# Editing a minibinder against a HicB-like antitoxin

The target is a HicB-like antitoxin of toxin-antitoxin system domain-containing protein from Eubacteriales.

Target sequence: MKQVYPTFIVNTNDGSEHPFLVCVPDMEIFTEGDTFADAIEMARDAIGLTGISMEDHKEQLPVPSDQNTAIGKVKHDTEDIDFSKGILTYVDVDFSEYRKKIDTKTVRRNVALPSWLNYEAEHAGINVSRVLQEALMNVLNVKRNI

Starting binder sequence: MDIEELLEKYAIKPYYFLRIYEFMYRFSPEFADRFLAVLEASDGDDDVDEKLREVFKEFMEDQRERFRSRRR

Predicted starting complex, target first:
């Protein structure tokens, strides 16, 4: 289902790595970004991940607030950073499309290997699929510990 | 047991785990490490999914608290 959530973005301009602070008051989301565009994408990811979690636990998604309600929420709930003085934008998330976008279901893939490498892998008893998966997880900065 | 085997064991979708891990890692490797540790330390628990969800919720609260330290 597609929803559009009010999202507040404050540029702190504080020289930090992520100077754009983000609040999505309807979902109690707090995130950051390097740029305004990155902050919007971080909001979209956080909304998608939070909403999928709610759906999977049979919780009802929050109804998006109108502008005045959302402003009231950030003034009441986030007094330590005045998000009401930031930029108000609206981030759309289609949760079914978001699930498809992030779905990395296991699929059989044909991998072209040089014949010498395939021979060596077979002789060593290496599970090529497992090695490929581990390498991709490492490149994606996913920690393994077994 | 590798991460894929653990995720399959607890019926946790790999894309869901990986995307949350990556999202948290960008801002707090400590919370991403805790997220992974829940998976690795599980001993046949049937509430692993709920524990993972709790770590992500705590991460969001920690992000909110860290905004307070940036007030100066």
């Amino acid at each position: 289902m597609k929803q559009v959530y009010p999202t507040f973005i404050v540029n702190t301009n504080d020289g930090s790595e992520h100077p754009f602070l983000v609040c999505v008051p309807d979902m109690e989301i707090f995130t950051e970004g390097d740029t305004f565009a990155d902050a919007i994408e971080m909001a979209r990811d956080a909304i998608g991940l939070t909403g999928i979690s709610m759906e999977d636990h049979k919780e009802q998604l929050p109804v998006p607030s109108d502008q005045n309600t959302a402003i009231g929420k950030v003034k009441h709930d986030t007094e330590d950073i005045d998000f009401s003085k930031g930029i108000l934008t609206y981030v759309d998330v289609d949760f079914s499309e978001y699930r498809k976008k992030i779905d990395t279901k296991t699929v059989r893939r044909n991998v072209a290997l040089p014949s010498w490498l395939n021979y060596e892998a077979e002789h060593a008893g290496i599970n090529v699929s497992r090695v490929l998966q581990e390498a991709l997880m490492n490149v994606l900065n996913v920690k393994r510990n077994i | 047991m590798d991460i894929e085997e653990l995720l399959e064991k607890y019926a946790i979708k790999p894309y869901y785990f990986l995307r949350i891990y990556e999202f948290m890692y960008r801002f707090s490797p400590e919370f991403a490490d805790r997220f992974l540790a829940v998976l690795e330390a599980s001993d046949g628990d049937d509430d692993v999914d709920e524990k993972l969800r709790e770590v992500f919720k705590e991460f969001m609260e920690d992000q909110r608290e860290r905004f307070r330290s940036r007030r100066r």

All structures and binding effects described here are computed predictions, and none has been measured.

## 1. R53S

Binder R53, in helix 4, hydrogen-bonds to target S53, rests against H57 and forms a salt bridge with E59. With R53S, the predicted interface is worse than that of the starting design, which remains the template, the best design so far.

The serine makes only a hydrogen bond to target H57, while binder D49 loses its own bond to that residue. Serine is probably too short to span this site.

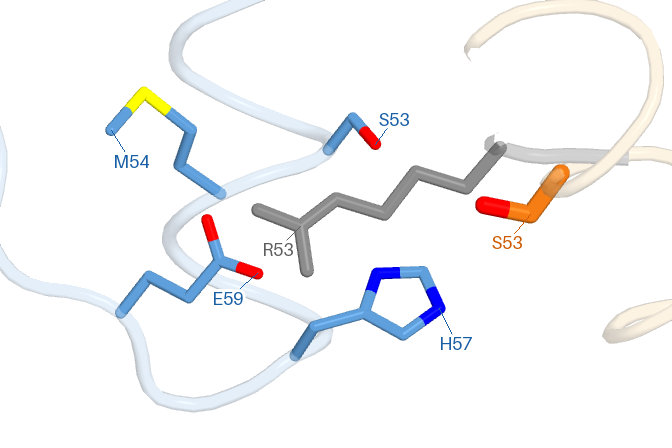
R53S, with the old side chain in gray, the new one in orange, and target S53, M54, H57 and E59 in blue. In every panel, a dashed line is a polar contact in that particular model; the text goes by what most predictions agree on, which may be fewer bonds.

## 2. L6F and F67Y

Binder L6, in helix 1, has no steady target contact, while F67, in helix 4, nestles among target L21, F30, T31 and F83. The L6F/F67Y candidate is predicted to bind less avidly than the template.

F6 stays off the target. Y67 keeps only F30 from the old patch and hydrogen-bonds to target E32, as binder Q63 loses both partners. The hydroxyl may draw the ring from its largely nonpolar seat, although L6F could also contribute.

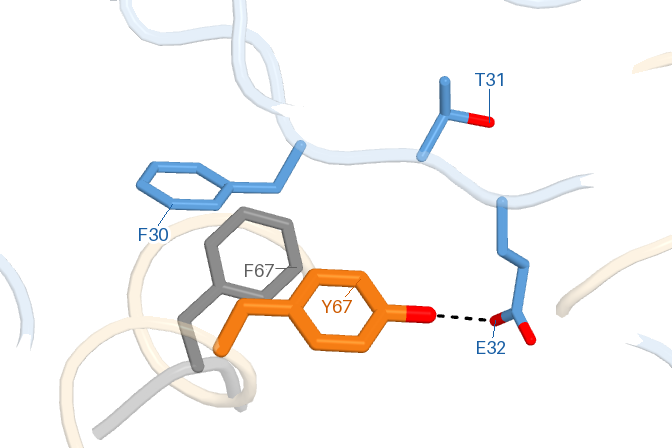
F67Y near target F30, T31 and E32, with the old binder laid onto the new pose.

## 3. R19A

Binder R19, in helix 2, forms a salt bridge with target D45 and lies against L49 and I102. Swapping in R19A is expected to make a stronger binder, and the edit enters the template.

Alanine retains only the I102 contact, and the binder shifts. Fitting a long, charged side chain between hydrophobic residues may cost more than the salt bridge repays.

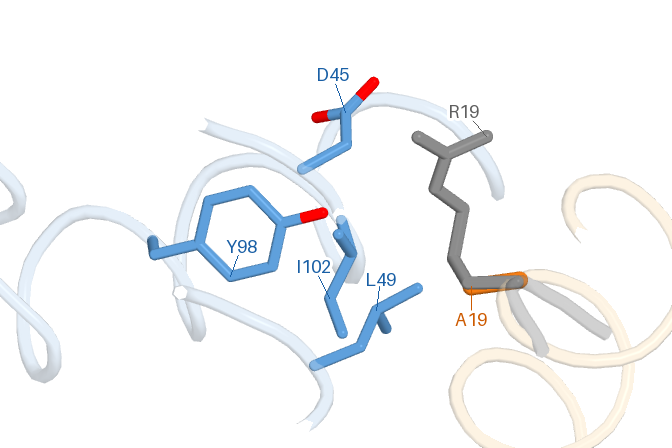
R19A beside target D45, L49, Y98 and I102.

## 4. A37E and R64K

Binder A37, in helix 3, makes no lasting contact, and R64, in helix 4, leans on target F30. After A37E and R64K, the modelled binder holds on about as tightly as the template, which stays unchanged.

E37 finds no partner, and K64 still meets F30. Either long basic side chain seems able to lay its hydrocarbon stem against that ring.

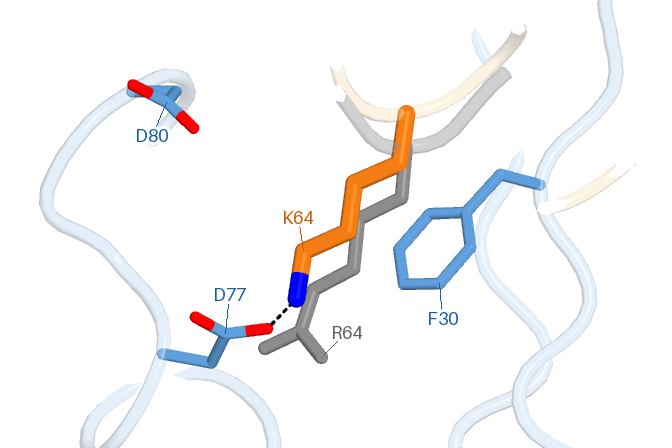
R64K with target F30, D77 and D80.

## 5. D49Y

Binder D49, in helix 4, hydrogen-bonds to target H57. The computed interface for D49Y is poorer than the template's.

Tyrosine lies against target D56 and H57 and hydrogen-bonds to D56, but the binder moves and its Q63 loses target F30 and E32. The local gain may come at a price farther along the helix.

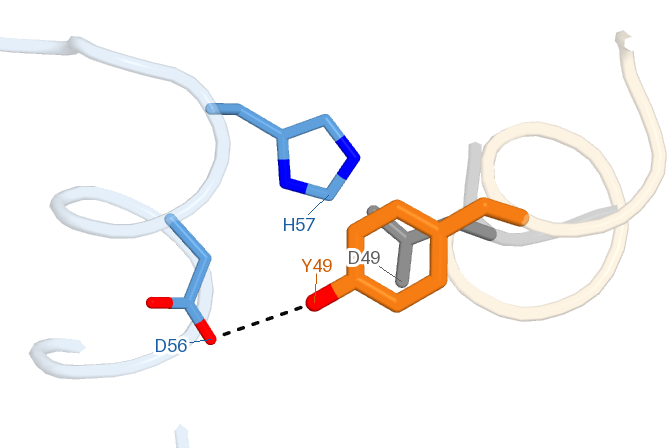
D49Y beside target D56 and H57.

## 6. A37E and F56L

Binder A37 sits off the interface, whereas F56, in helix 4, presses against target L49. The A37E/F56L candidate is predicted to bind far less avidly than the template.

Neither new residue holds a target contact. Binder I20 also loses target L49, and binder M60 loses target I29. Since A37E is tolerated in candidate 4, the likelier cause is removal of an aromatic ring that supports the surrounding packing.

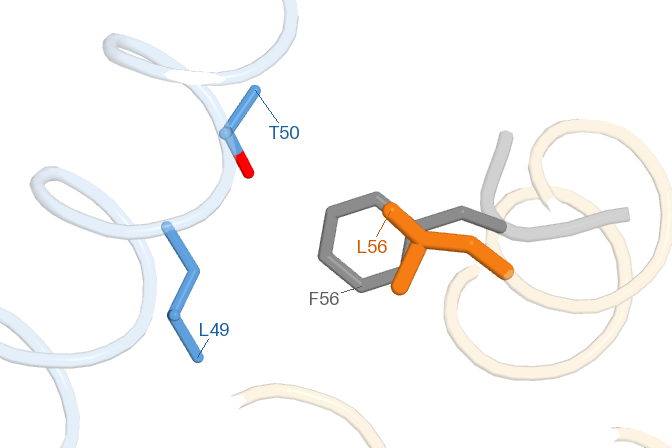
F56L near target L49 and T50.

## 7. Y16F and R53N

Binder Y16, in helix 2, touches target I52, and binder R53 spans target S53, H57 and E59. Swapping in Y16F and R53N is expected to leave a weaker binder than the template.

F16 keeps I52 and adds target I102, but N53 reaches only H57. The resemblance to R53S points to position 53, though the edits are not tested separately.

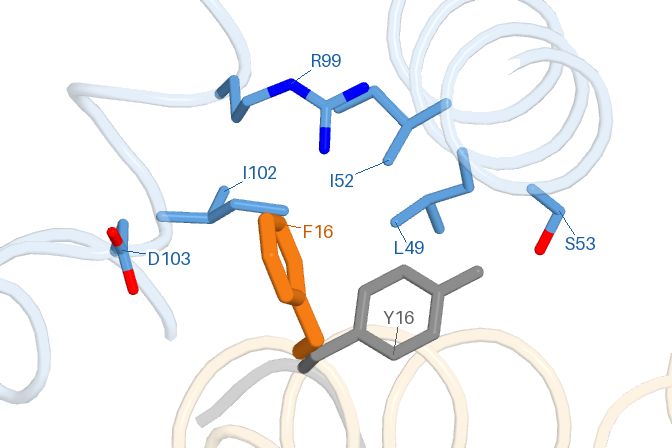
Y16F among target L49, I52, S53 and I102.

## 8. L7M

Binder L7, in helix 1, has no stable contact with the target. After L7M, the binder is predicted to hold on more loosely than the template.

Methionine likewise stays clear, yet the pose changes and binder Q63 loses its bond to target E32. No direct contact explains the result, which may reflect altered packing within the binder.

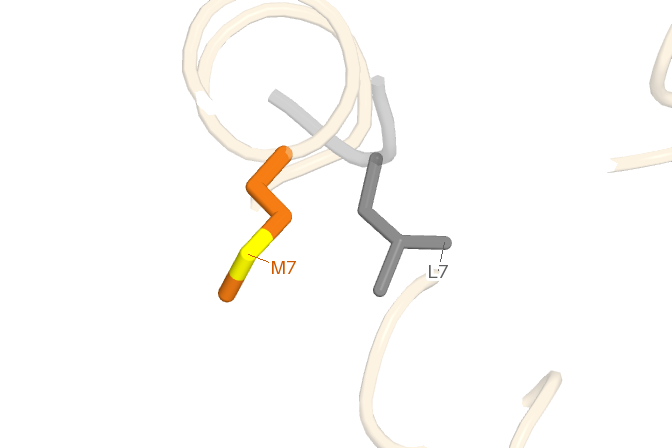
L7M, with the old binder laid onto the new pose and no target residue close enough to draw.

## 9. D49P and R71K

Binder D49 bonds to target H57, while R71, in the terminal loop, has no steady partner. With D49P and R71K, the modelled interface is worse than the template's.

Proline only grazes H57, while K71 meets target D80 and I81 and bonds to the D80 backbone. The lost histidine bond, or proline's constraint on helix 4, may outweigh these gains.

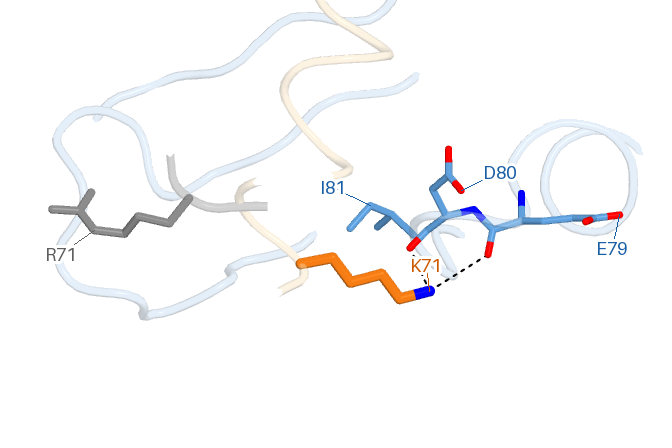
R71K near target E79, D80 and I81, with the old binder laid onto the new pose.

## 10. Y15G and R68K

Binder Y15, in helix 2, covers target I102, D103 and T106. Binder R68, in helix 4, rests on target D80 and forms a salt bridge with it. The Y15G/R68K candidate is predicted to bind more avidly and becomes the template.

Glycine merely brushes I102 and T106, and lysine touches D80 without the salt bridge. These sparser contacts do not explain the gain. Removing bulk may let the binder settle better, but neither edit can be credited alone.

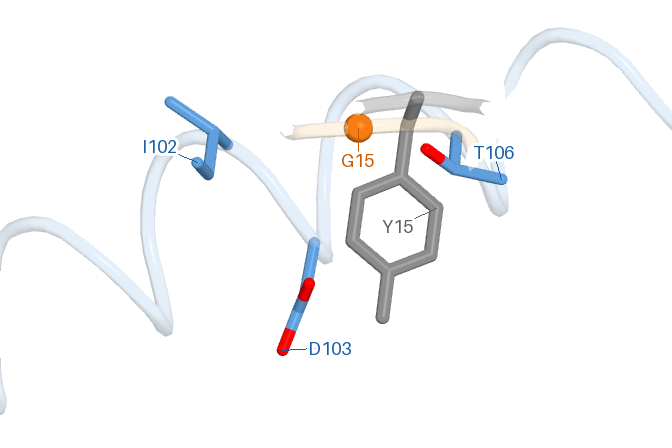
Y15G beside target I102, D103 and T106.

## 11. R53H

Binder R53 still links target S53, H57 and E59. Swapping in R53H is expected to leave an equally good binder, so the template keeps arginine.

Histidine hydrogen-bonds to target S53 and E59 and lies against S53 and H57. Unlike serine and asparagine, it preserves all of arginine's partners, suggesting that reaching them matters more than carrying a full charge.

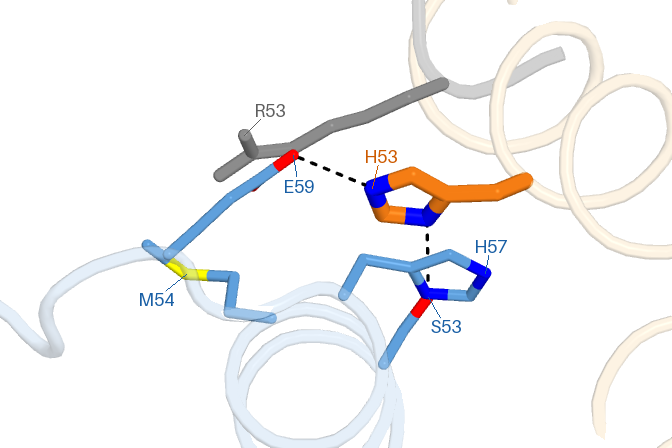
R53H with target S53, M54, H57 and E59.

## 12. L18Y and R26E

In binder helix 2, L18 skims target R109, while R26 forms salt bridges with target D34 and D38 and touches M42. After L18Y and R26E, the predicted hold is about as tight as the template's, and neither edit is kept.

Y18 meets target T106, and E26 has only a glancing contact with target H18. The lost salt bridges may be worth little, or the tyrosine may compensate.

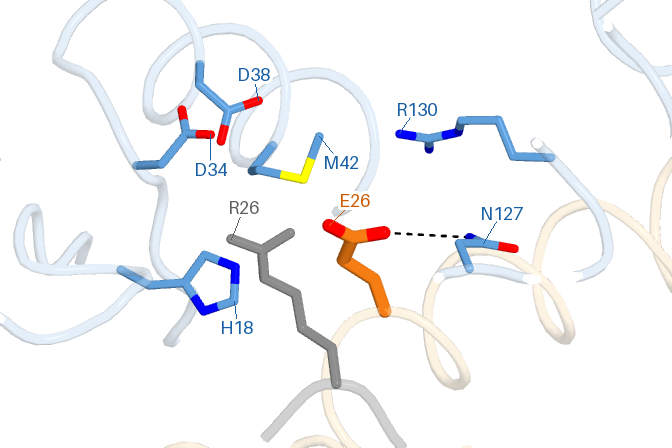
R26E near target H18, D34, D38 and M42.

## 13. E22W and F67M

Binder E22, in helix 2, pairs with target K105, and binder F67 occupies the patch around target F30. The computed interface for E22W with F67M roughly equals that of the template, which is retained.

W22 finds no steady partner. M67 keeps target L21, F30, T31 and F83 and adds I81. Flexible, nonpolar methionine appears to suit this patch better than tyrosine does.

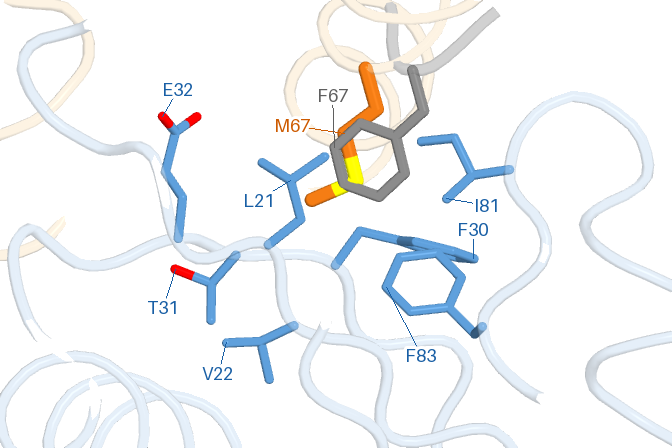
F67M among target L21, F30, T31, I81 and F83.

## 14. K13I and E22G

Binder K13, in a loop, lies near the like charge of target R99, and binder E22 forms its salt bridge with target K105. The K13I/E22G candidate is predicted to bind less avidly than the template.

I13 scarcely reaches target D103, G22 has no partner, and binder R70 loses target D14 and S16. Candidate 13 tolerates losing the K105 bridge, so a loosening of helix 2 by glycine, or the loop edit, is a likelier cause.

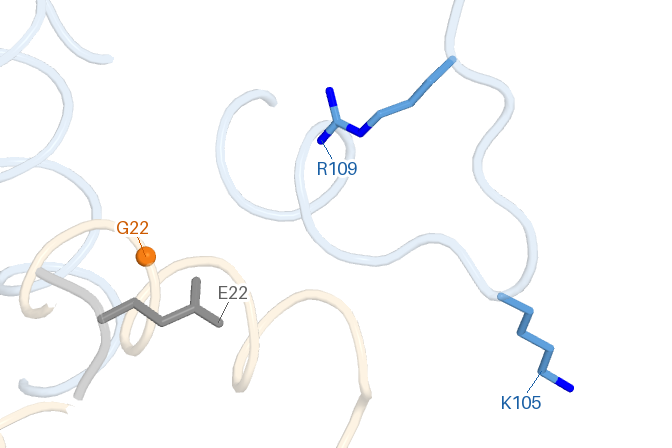
E22G near target K105 and R109.

## 15. G15L and R66V

Binder G15 lightly touches target I102 and T106, while R66, in helix 4, forms a salt bridge with target E32. Swapping in G15L and R66V is expected to leave a far weaker binder than the template.

Leucine meets target I102 and T104, and valine makes no steady contact. Renewed bulk at position 15, the lost bridge and valine's low helix propensity could each contribute.

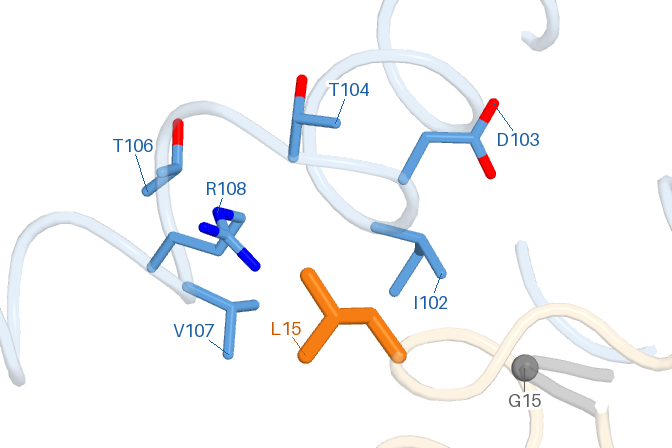
G15L beside target I102, T104 and T106.

## 16. K68R and R70D

Binder K68 touches target D80. Binder R70, in helix 4, forms salt bridges with target D14 and E32, bonds to T12, S16 and the H18 backbone, and contacts L21. After K68R and R70D, the modelled binder holds on about as tightly as the template, and neither edit is adopted.

R68 bonds to the backbone of target D77, while D70 has no lasting contact. The R70 network may contribute less than it appears to, or gains such as a bridge from binder R64 to target E28 may offset its loss.

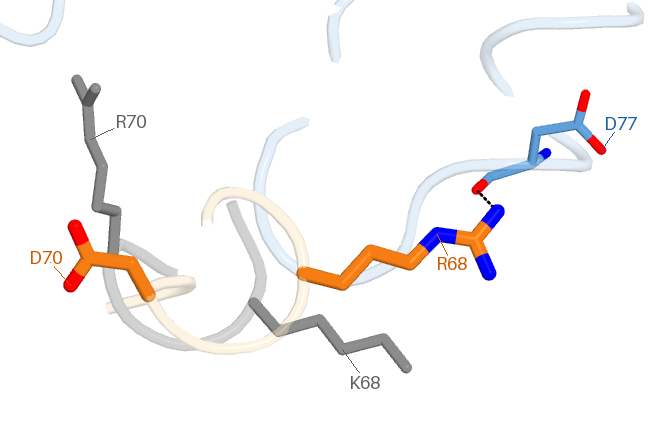
R70D and K68R with target D77, the old binder laid onto the new pose.

## 17. I20A and R64K

Binder I20, in helix 2, rests on target L49, and binder R64 on target F30. With I20A and R64K, the predicted interface is better than the template's, and both edits are kept.

A20 hardly reaches L49, which binder Y16 now contacts. K64 keeps F30 and bonds to the target D77 backbone, and binder M60 also gains F30. R64K brings no gain in candidate 4, hinting that the room made by alanine matters, although the templates differ.

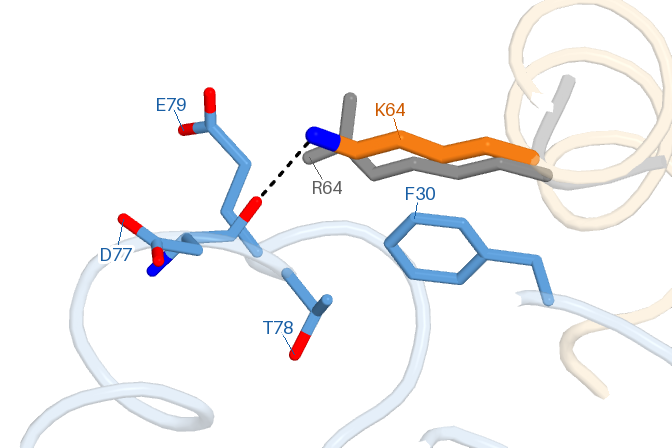
R64K with target F30, D77, T78 and E79.

## What the target wants from a binder

Candidate 17 is the best design overall. It carries Y15G, R19A, I20A, R64K and R68K, and its confidently modelled interface is predicted to be far better than the starting one.

Final sequence: MDIEELLEKYAIKPGYFLAAYEFMYRFSPEFADRFLAVLEASDGDDDVDEKLREVFKEFMEDQKERFKSRRR

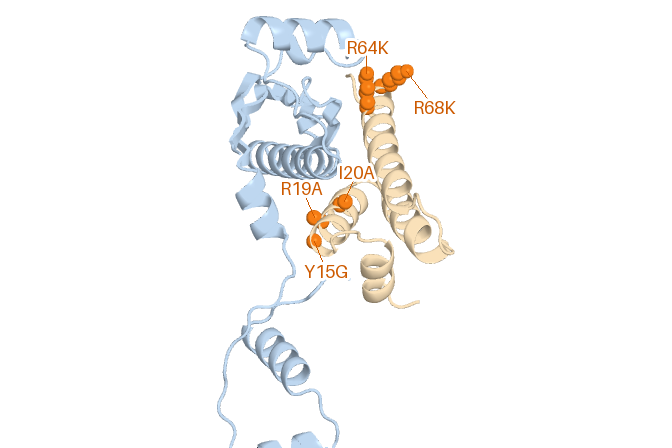
The final complex, with the target in pale blue, the binder in pale orange and side chains that differ from the start as orange spheres.

The predictions favor a hydrophobic core in which binder Y16, F23 and F56 gather around target L49, and binder M60 and F67 around target F30. Position 56 appears to need its aromatic bulk, while position 67 accepts phenylalanine or methionine. Beside this core, small residues are favored at binder positions 15, 19 and 20, although only R19A is tested alone.

Among the binder's polar contacts, the predictions favor aspartate at 49 and arginine or histidine at 53, both facing target H57. Lysines at binder positions 64 and 68 suit the region of target D77 and D80. The salt bridges of binder R26 and R70 appear more negotiable.

The predictions argue against short side chains at binder position 53 and tyrosine at 49 and, on the evidence of paired edits, against leucine at 56, tyrosine at 67, proline at 49 and renewed bulk at 15. Even an edit away from the interface, such as L7M, can weaken predicted binding.